Student: How can one antibody accommodate charged side chains, polar amides and hydrophobic patches at the same site? That is the problem posed by the plasmid-encoded fimbriae regulatory protein of Enterobacteriaceae.

Target: MSESIVTKIISIVQERQNMDDGAPVKTRDIADAAGLSIYQVRLYLEQLHDVGVLEKVNAGKGVPGLWRLL

Starting Fv: VH: QVQLVQSGAEVKKPGASVKVSCKASGYTFKSYDIHWVRQAPGQGLEWMGYISPRLGITKYAQNFQDRVTMTRDTSISTAYMELSRLRSDDTAVYYCARFPRVWLPSTNSDYWGQGTTVTVSS VL: DIVMSQSPSSLSASVGDRVTITCKSSQSFPFPEVVPKLLAWYQQKPGKSPKLLIYWGSTRASGVPDRFSGSGSGTDFTLTISSLQPEDFATYYCQQRLKLVTFGQGTKLEIK

The predicted pose of the binder on its target:
Amino acid sequence: MSESIVTKIISIVQERQNMDDGAPVKTRDIADAAGLSIYQVRLYLEQLHDVGVLEKVNAGKGVPGLWRLL
Amino acid sequence: QVQLVQSGAEVKKPGASVKVSCKASGYTFKSYDIHWVRQAPGQGLEWMGYISPRLGITKYAQNFQDRVTMTRDTSISTAYMELSRLRSDDTAVYYCARFPRVWLPSTNSDYWGQGTTVTVSS
Amino acid sequence: DIVMSQSPSSLSASVGDRVTITCKSSQSFPFPEVVPKLLAWYQQKPGKSPKLLIYWGSTRASGVPDRFSGSGSGTDFTLTISSLQPEDFATYYCQQRLKLVTFGQGTKLEIK
Repeated sequence: MSESIVTKIISIVQERQNMDDGAPVKTRDIADAAGLSIYQVRLYLEQLHDVGVLEKVNAGKGVPGLWRLL
Repeated sequence: QVQLVQSGAEVKKPGASVKVSCKASGYTFKSYDIHWVRQAPGQGLEWMGYISPRLGITKYAQNFQDRVTMTRDTSISTAYMELSRLRSDDTAVYYCARFPRVWLPSTNSDYWGQGTTVTVSS
Repeated sequence: DIVMSQSPSSLSASVGDRVTITCKSSQSFPFPEVVPKLLAWYQQKPGKSPKLLIYWGSTRASGVPDRFSGSGSGTDFTLTISSLQPEDFATYYCQQRLKLVTFGQGTKLEIK
């Protein structure tokens, strides 16, 4: 996992949560901001989840994952 | 200004349940997780879990996974912790707390409730 | 779960002494630049709720005097009190925030 891409993703989630009063952030919004495909960004998001930086938040059946920083 | 006010002391028998409340004021309740920490007499701090109020997401410490339930009512800015199947070694002071956020801007302080003494005796 | 081991468990010291309390995590983390943000230190006096001293590894909480400092990386972290004052006699806990939350077992600081 590249530290530059990981740091960029953390910063994107930070900025969007700050703008939205801490609300969880959609995978698509992170991908768009990072300039990555949803597939690419999901790989990084799952790794950050596994190590405890991000929490995966699911709002319902069939809904793409939402993510929040801890 | 930020304040966490907990419900009063409880005396319970083994096998019972206890539900402690934590009313928050002075900040946007949905923006911070509420953590629950207990401290047995003469012992250290033991983290029990948290609830994230926005969607009601919870995480529990492994030792409490099968006995603890954390809930909230956002309309009254109140978090709850219920511990079931009480034993004498559950005798402790139970705190709710708002910790600084790790990855998001945070105020430069923590906030703890005053503590709720739960005594479990036969 | 990540275990946080504090050392020493108790300590006697005099006013004016420099005191160092250490905390060691049971696991290393793959992102060394984020590790300091995951460590906090708390002070607790008898009969009172704990109080934040240091968060994000080295940032002092509001109202905390300059004599308190936090440092560390990897698995090893320290809290230093550069010149003990009478009000500093208390129990101190480290706290990790990477994988859930874990407190160290505490260090009781007593007057000599």

Tutor: All structures and binding outcomes here are computed, not measured, and may be mistaken. Numbering runs sequentially along each chain. Binder residues are marked heavy or light; the others are the target's.

Student: Do heavy R to G at position 101 and heavy L to Y at position 104 improve recognition?

Tutor: Yes, predicted recognition improves, making this candidate the current lead. Heavy L104 rests against Q14 and Q17; tyrosine hydrogen-bonds to the Q17 and G22 backbones and reaches N18 and L69. Heavy 101 makes no stable contact either way, though glycine may loosen the loop, so either mutation could contribute.

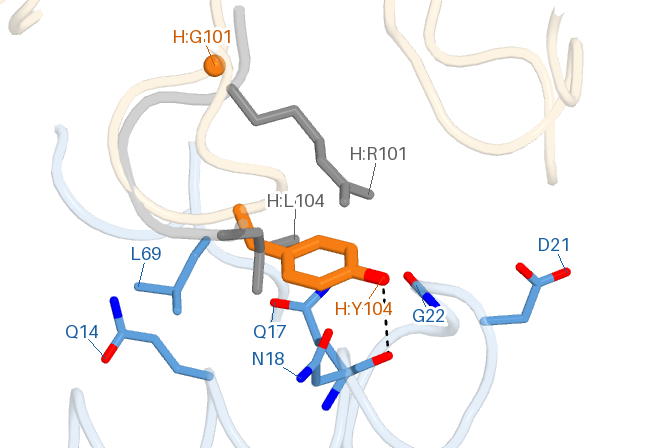
Heavy L to Y at position 104 and R to G at position 101 near Q17 and G22, with old side chains gray, new ones orange and target residues blue. Each close-up shows one of several predicted models, with close polar atoms joined by dashes; the discussion ignores those that don't recur across predictions.

Student: Where does heavy V to G at position 102, with light L to R at position 38, stand against the current lead?

Tutor: Ahead in predicted binding, and both carry forward. Light R38 hydrogen-bonds to the L70 backbone, which leucine's side chain cannot do. Heavy 102 goes from grazing L70 to grazing Q14 and L69 too.

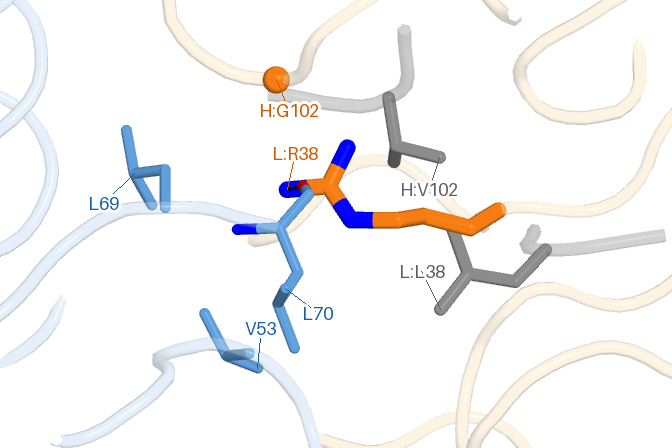
Heavy V to G at position 102 and light L to R at position 38, near L69 and L70.

Student: Does heavy R to S at position 54, with light V to P at position 35, gain or lose affinity?

Tutor: It loses a great deal of predicted affinity. Heavy R54 hydrogen-bonds to the D21 backbone and lies against A23, while light V35 has no stable contact. Serine may be too short, but this candidate yields no reliable pose to inspect.

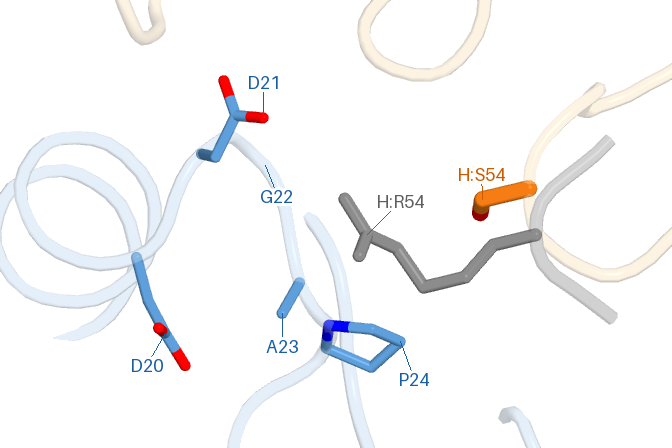
Heavy R to S at position 54, near D21 and A23.

Student: I need to match the current lead at least. Does heavy G to L at position 102, with light P to Y at position 30, clear that bar?

Tutor: No, it is predicted to fall short. Heavy L102 settles against L70, but light 30 loses V51, and heavy W103 trades Q17 and N18 for I10 and Q14. Added bulk may displace either loop.

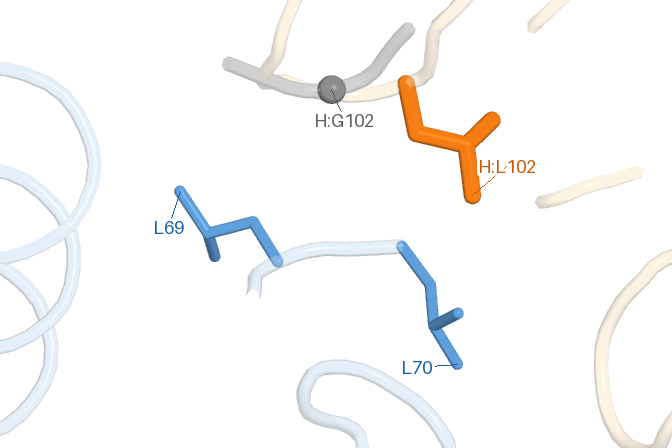
Heavy G to L at position 102, near L69 and L70.

Student: Is heavy W to L at position 103, with light E to K at position 33, neutral?

Tutor: Yes, about neutral as modelled, so the current lead stays. Tryptophan spreads across Q17, N18, D21, G22 and L69. Leucine keeps L69 and uses its backbone to bond with Q14 and L70, perhaps compensating. Light K33 only brushes E3.

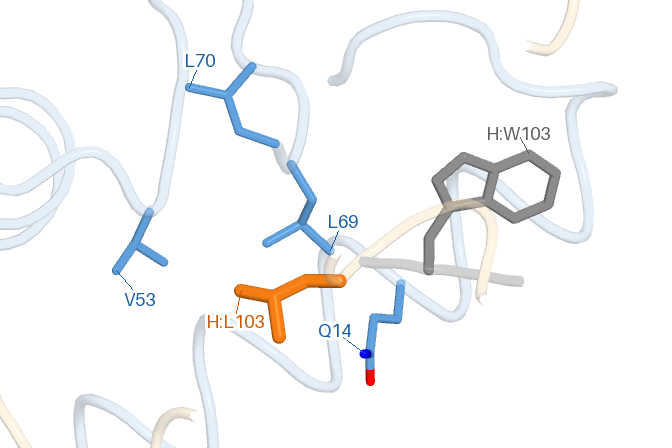
Heavy W to L at position 103, near L69 and L70, with the old binder overlaid on the new pose.

Student: True or false: heavy Y to E at position 50 boosts affinity.

Tutor: False; computed affinity drops. The hydrogen bond to E55 disappears and the pose shifts. Glutamate cannot replace the hydroxyl as a donor, and probably repels E55 too.

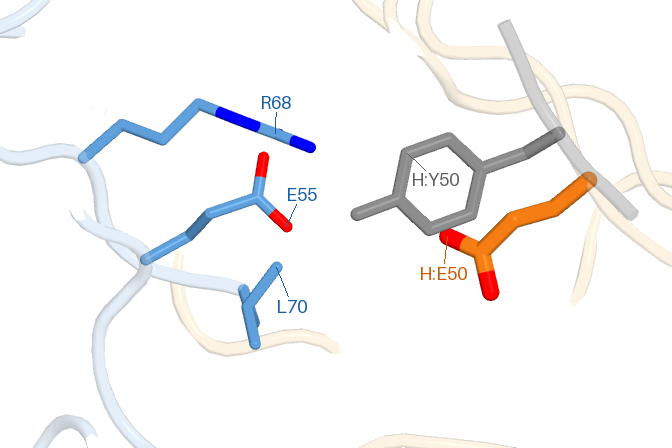
Heavy Y to E at position 50, near E55 and R68.

Student: Do heavy W to N at position 103 and light R to Y at position 38 improve recognition?

Tutor: No, predicted recognition worsens. Tryptophan's broad coverage shrinks to a faint contact with Q14, and light 38 exchanges its L70 hydrogen bond for packing against V53. Either loss could matter.

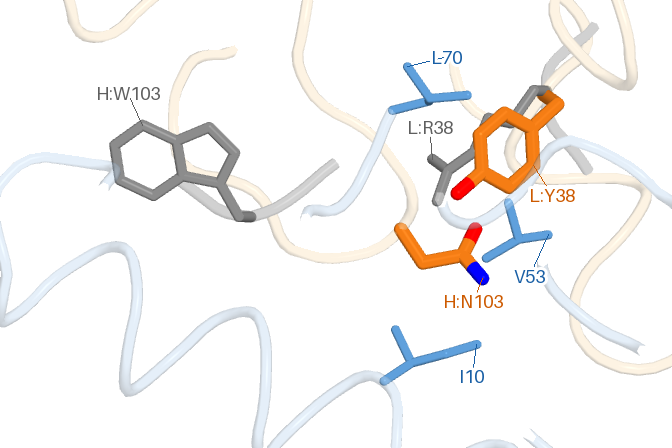
Heavy W to N at position 103 and light R to Y at position 38, near V53 and L70, with the old binder overlaid on the new pose.

Student: Where does heavy D to E at position 33 stand?

Tutor: Behind the current lead in predicted binding. Aspartate forms a salt bridge with R68, whereas glutamate merely grazes L70. The charge is unchanged, so the extra methylene probably misplaces the carboxylate.

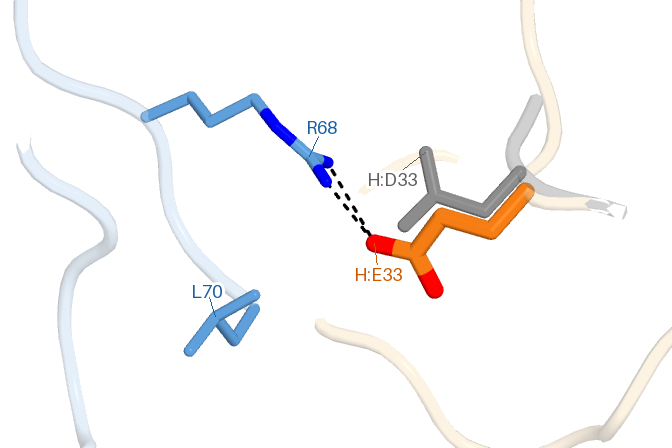
Heavy D to E at position 33, near R68 and L70.

Student: Explain whether heavy W to Y at position 103, with heavy Y to P at position 104, gains or loses affinity.

Tutor: It loses modelled affinity. The smaller ring at heavy 103 only skims Q14 and L69. Heavy Y104 just brushes N18 in the current lead; proline loses even that and may constrain the loop.

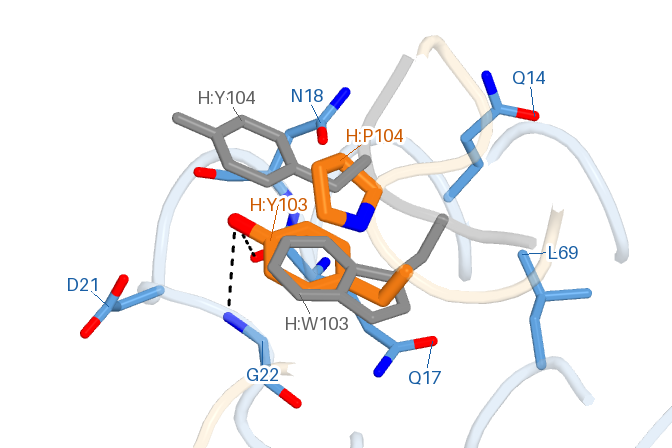
Heavy W to Y at position 103 and Y to P at position 104, near Q14, N18 and L69.

Student: Does heavy S to K at position 52, with heavy W to Y at position 103, at least match the current lead?

Tutor: No, the prediction falls far short, with no dependable pose. Heavy S52 sits beside R68, so lysine might bring crowding and repulsion, while tyrosine may give up some of tryptophan's packing.

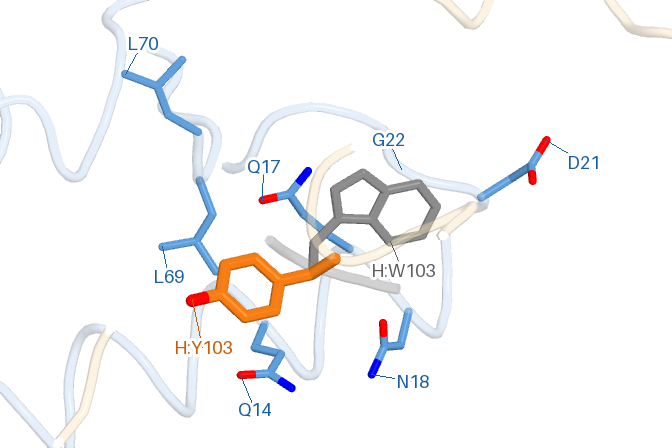
Heavy W to Y at position 103, near Q17, N18 and L69.

Student: Is heavy Y to F at position 50 a neutral mutation?

Tutor: No, it is predicted to be detrimental. Phenylalanine stays near E55 but cannot hydrogen-bond to it. Since only the hydroxyl is removed, this supports the bond's importance more cleanly than glutamate does.

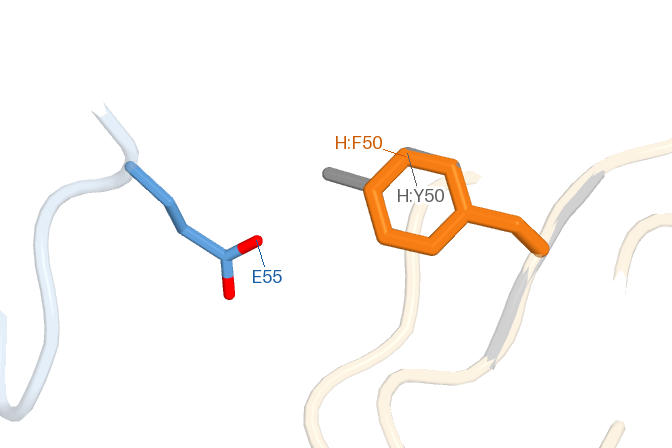
Heavy Y to F at position 50, near E55, with the old binder overlaid on the new pose.

Student: True or false: heavy Y to N at position 104 boosts affinity.

Tutor: True, predicted affinity rises, and this candidate becomes the current lead. Both residues only brush N18, so their own contacts do not explain it. Elsewhere, light R38 gains a hydrogen bond to the G52 backbone.

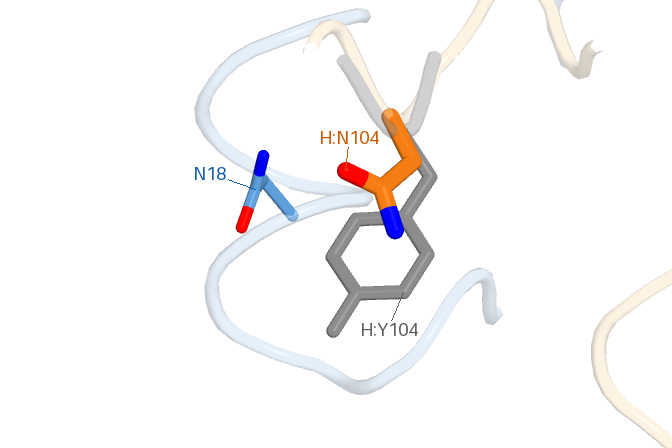
Heavy Y to N at position 104, near N18.

Student: Do heavy G to A at position 101 and light R to M at position 38 improve recognition?

Tutor: Yes, modelled recognition improves, and both are kept. Light 38 surrenders its bonds to G52 and L70, and both new residues just graze L70. However, the backbones of heavy G102 and W103 gain hydrogen bonds to L70 and N18 respectively, and light L98 meets G52. The loops may seat better, though neither mutation is isolated.

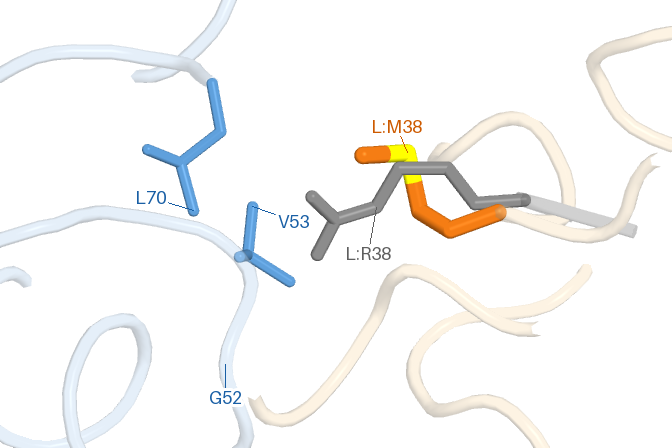
Light R to M at position 38, near G52 and L70.

Student: Where does heavy R to Y at position 54, with light P to T at position 30, stand?

Tutor: Far behind in predicted binding. Tyrosine keeps A23 but loses the D21 backbone bond, while light 30 leaves V51. Heavy S31 also loses contacts with D21, so two separate patches appear to suffer.

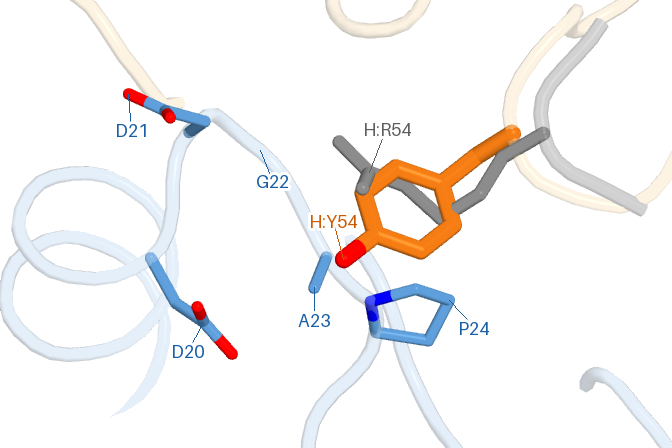
Heavy R to Y at position 54, near D21 and A23.

Student: Does heavy T to I at position 28, with heavy R to K at position 54, gain or lose affinity?

Tutor: Predicted affinity falls sharply. Heavy 28 grazes D21 either way. Lysine bonds to the backbone of D20 instead of D21 and loses A23, suggesting that positive charge alone cannot replace arginine's flat guanidinium group.

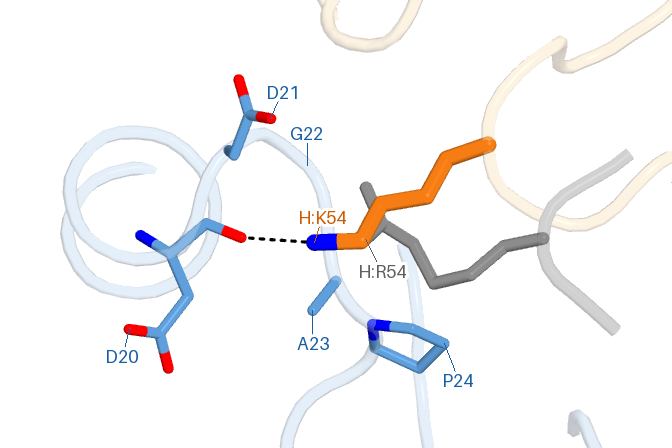
Heavy R to K at position 54, near D20, D21 and A23.

Student: Which candidate is best overall?

Tutor: The one carrying heavy A101, G102 and N104 with light M38, predicted to bind far better than the start: VH: QVQLVQSGAEVKKPGASVKVSCKASGYTFKSYDIHWVRQAPGQGLEWMGYISPRLGITKYAQNFQDRVTMTRDTSISTAYMELSRLRSDDTAVYYCARFPAGWNPSTNSDYWGQGTTVTVSS VL: DIVMSQSPSSLSASVGDRVTITCKSSQSFPFPEVVPKMLAWYQQKPGKSPKLLIYWGSTRASGVPDRFSGSGSGTDFTLTISSLQPEDFATYYCQQRLKLVTFGQGTKLEIK

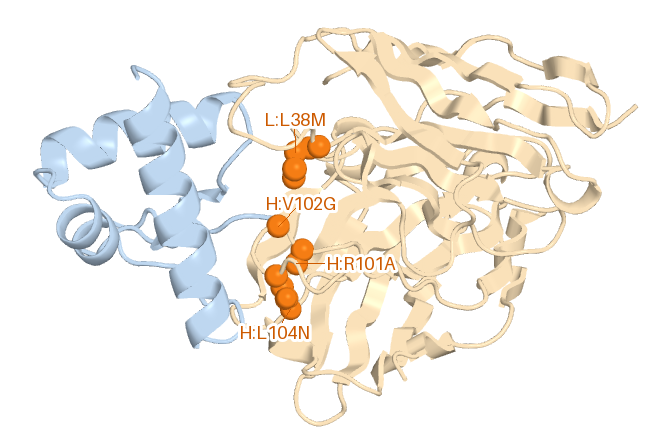
The final complex, with the target pale blue, the binder pale orange and side chains differing from the start as orange spheres.

Student: What does this target want from a binder?

Tutor: The predictions favor precisely placed polar groups: heavy D33's short carboxylate for R68, heavy Y50's hydroxyl for E55, and heavy S31 and R54 for D21. They also favor a compact heavy G102 with its backbone against L70, a sizeable hydrophobic residue at heavy 103, and nonpolar packing from light P30 and L98 on V51. Asparagine beats tyrosine at heavy 104, for unclear reasons.

They discourage lengthening heavy D33 or removing heavy Y50's hydroxyl, however conservative those mutations seem. Replacing heavy R54 or light P30, or putting asparagine or tyrosine at heavy 103, also looks costly, though that evidence comes only from paired mutations.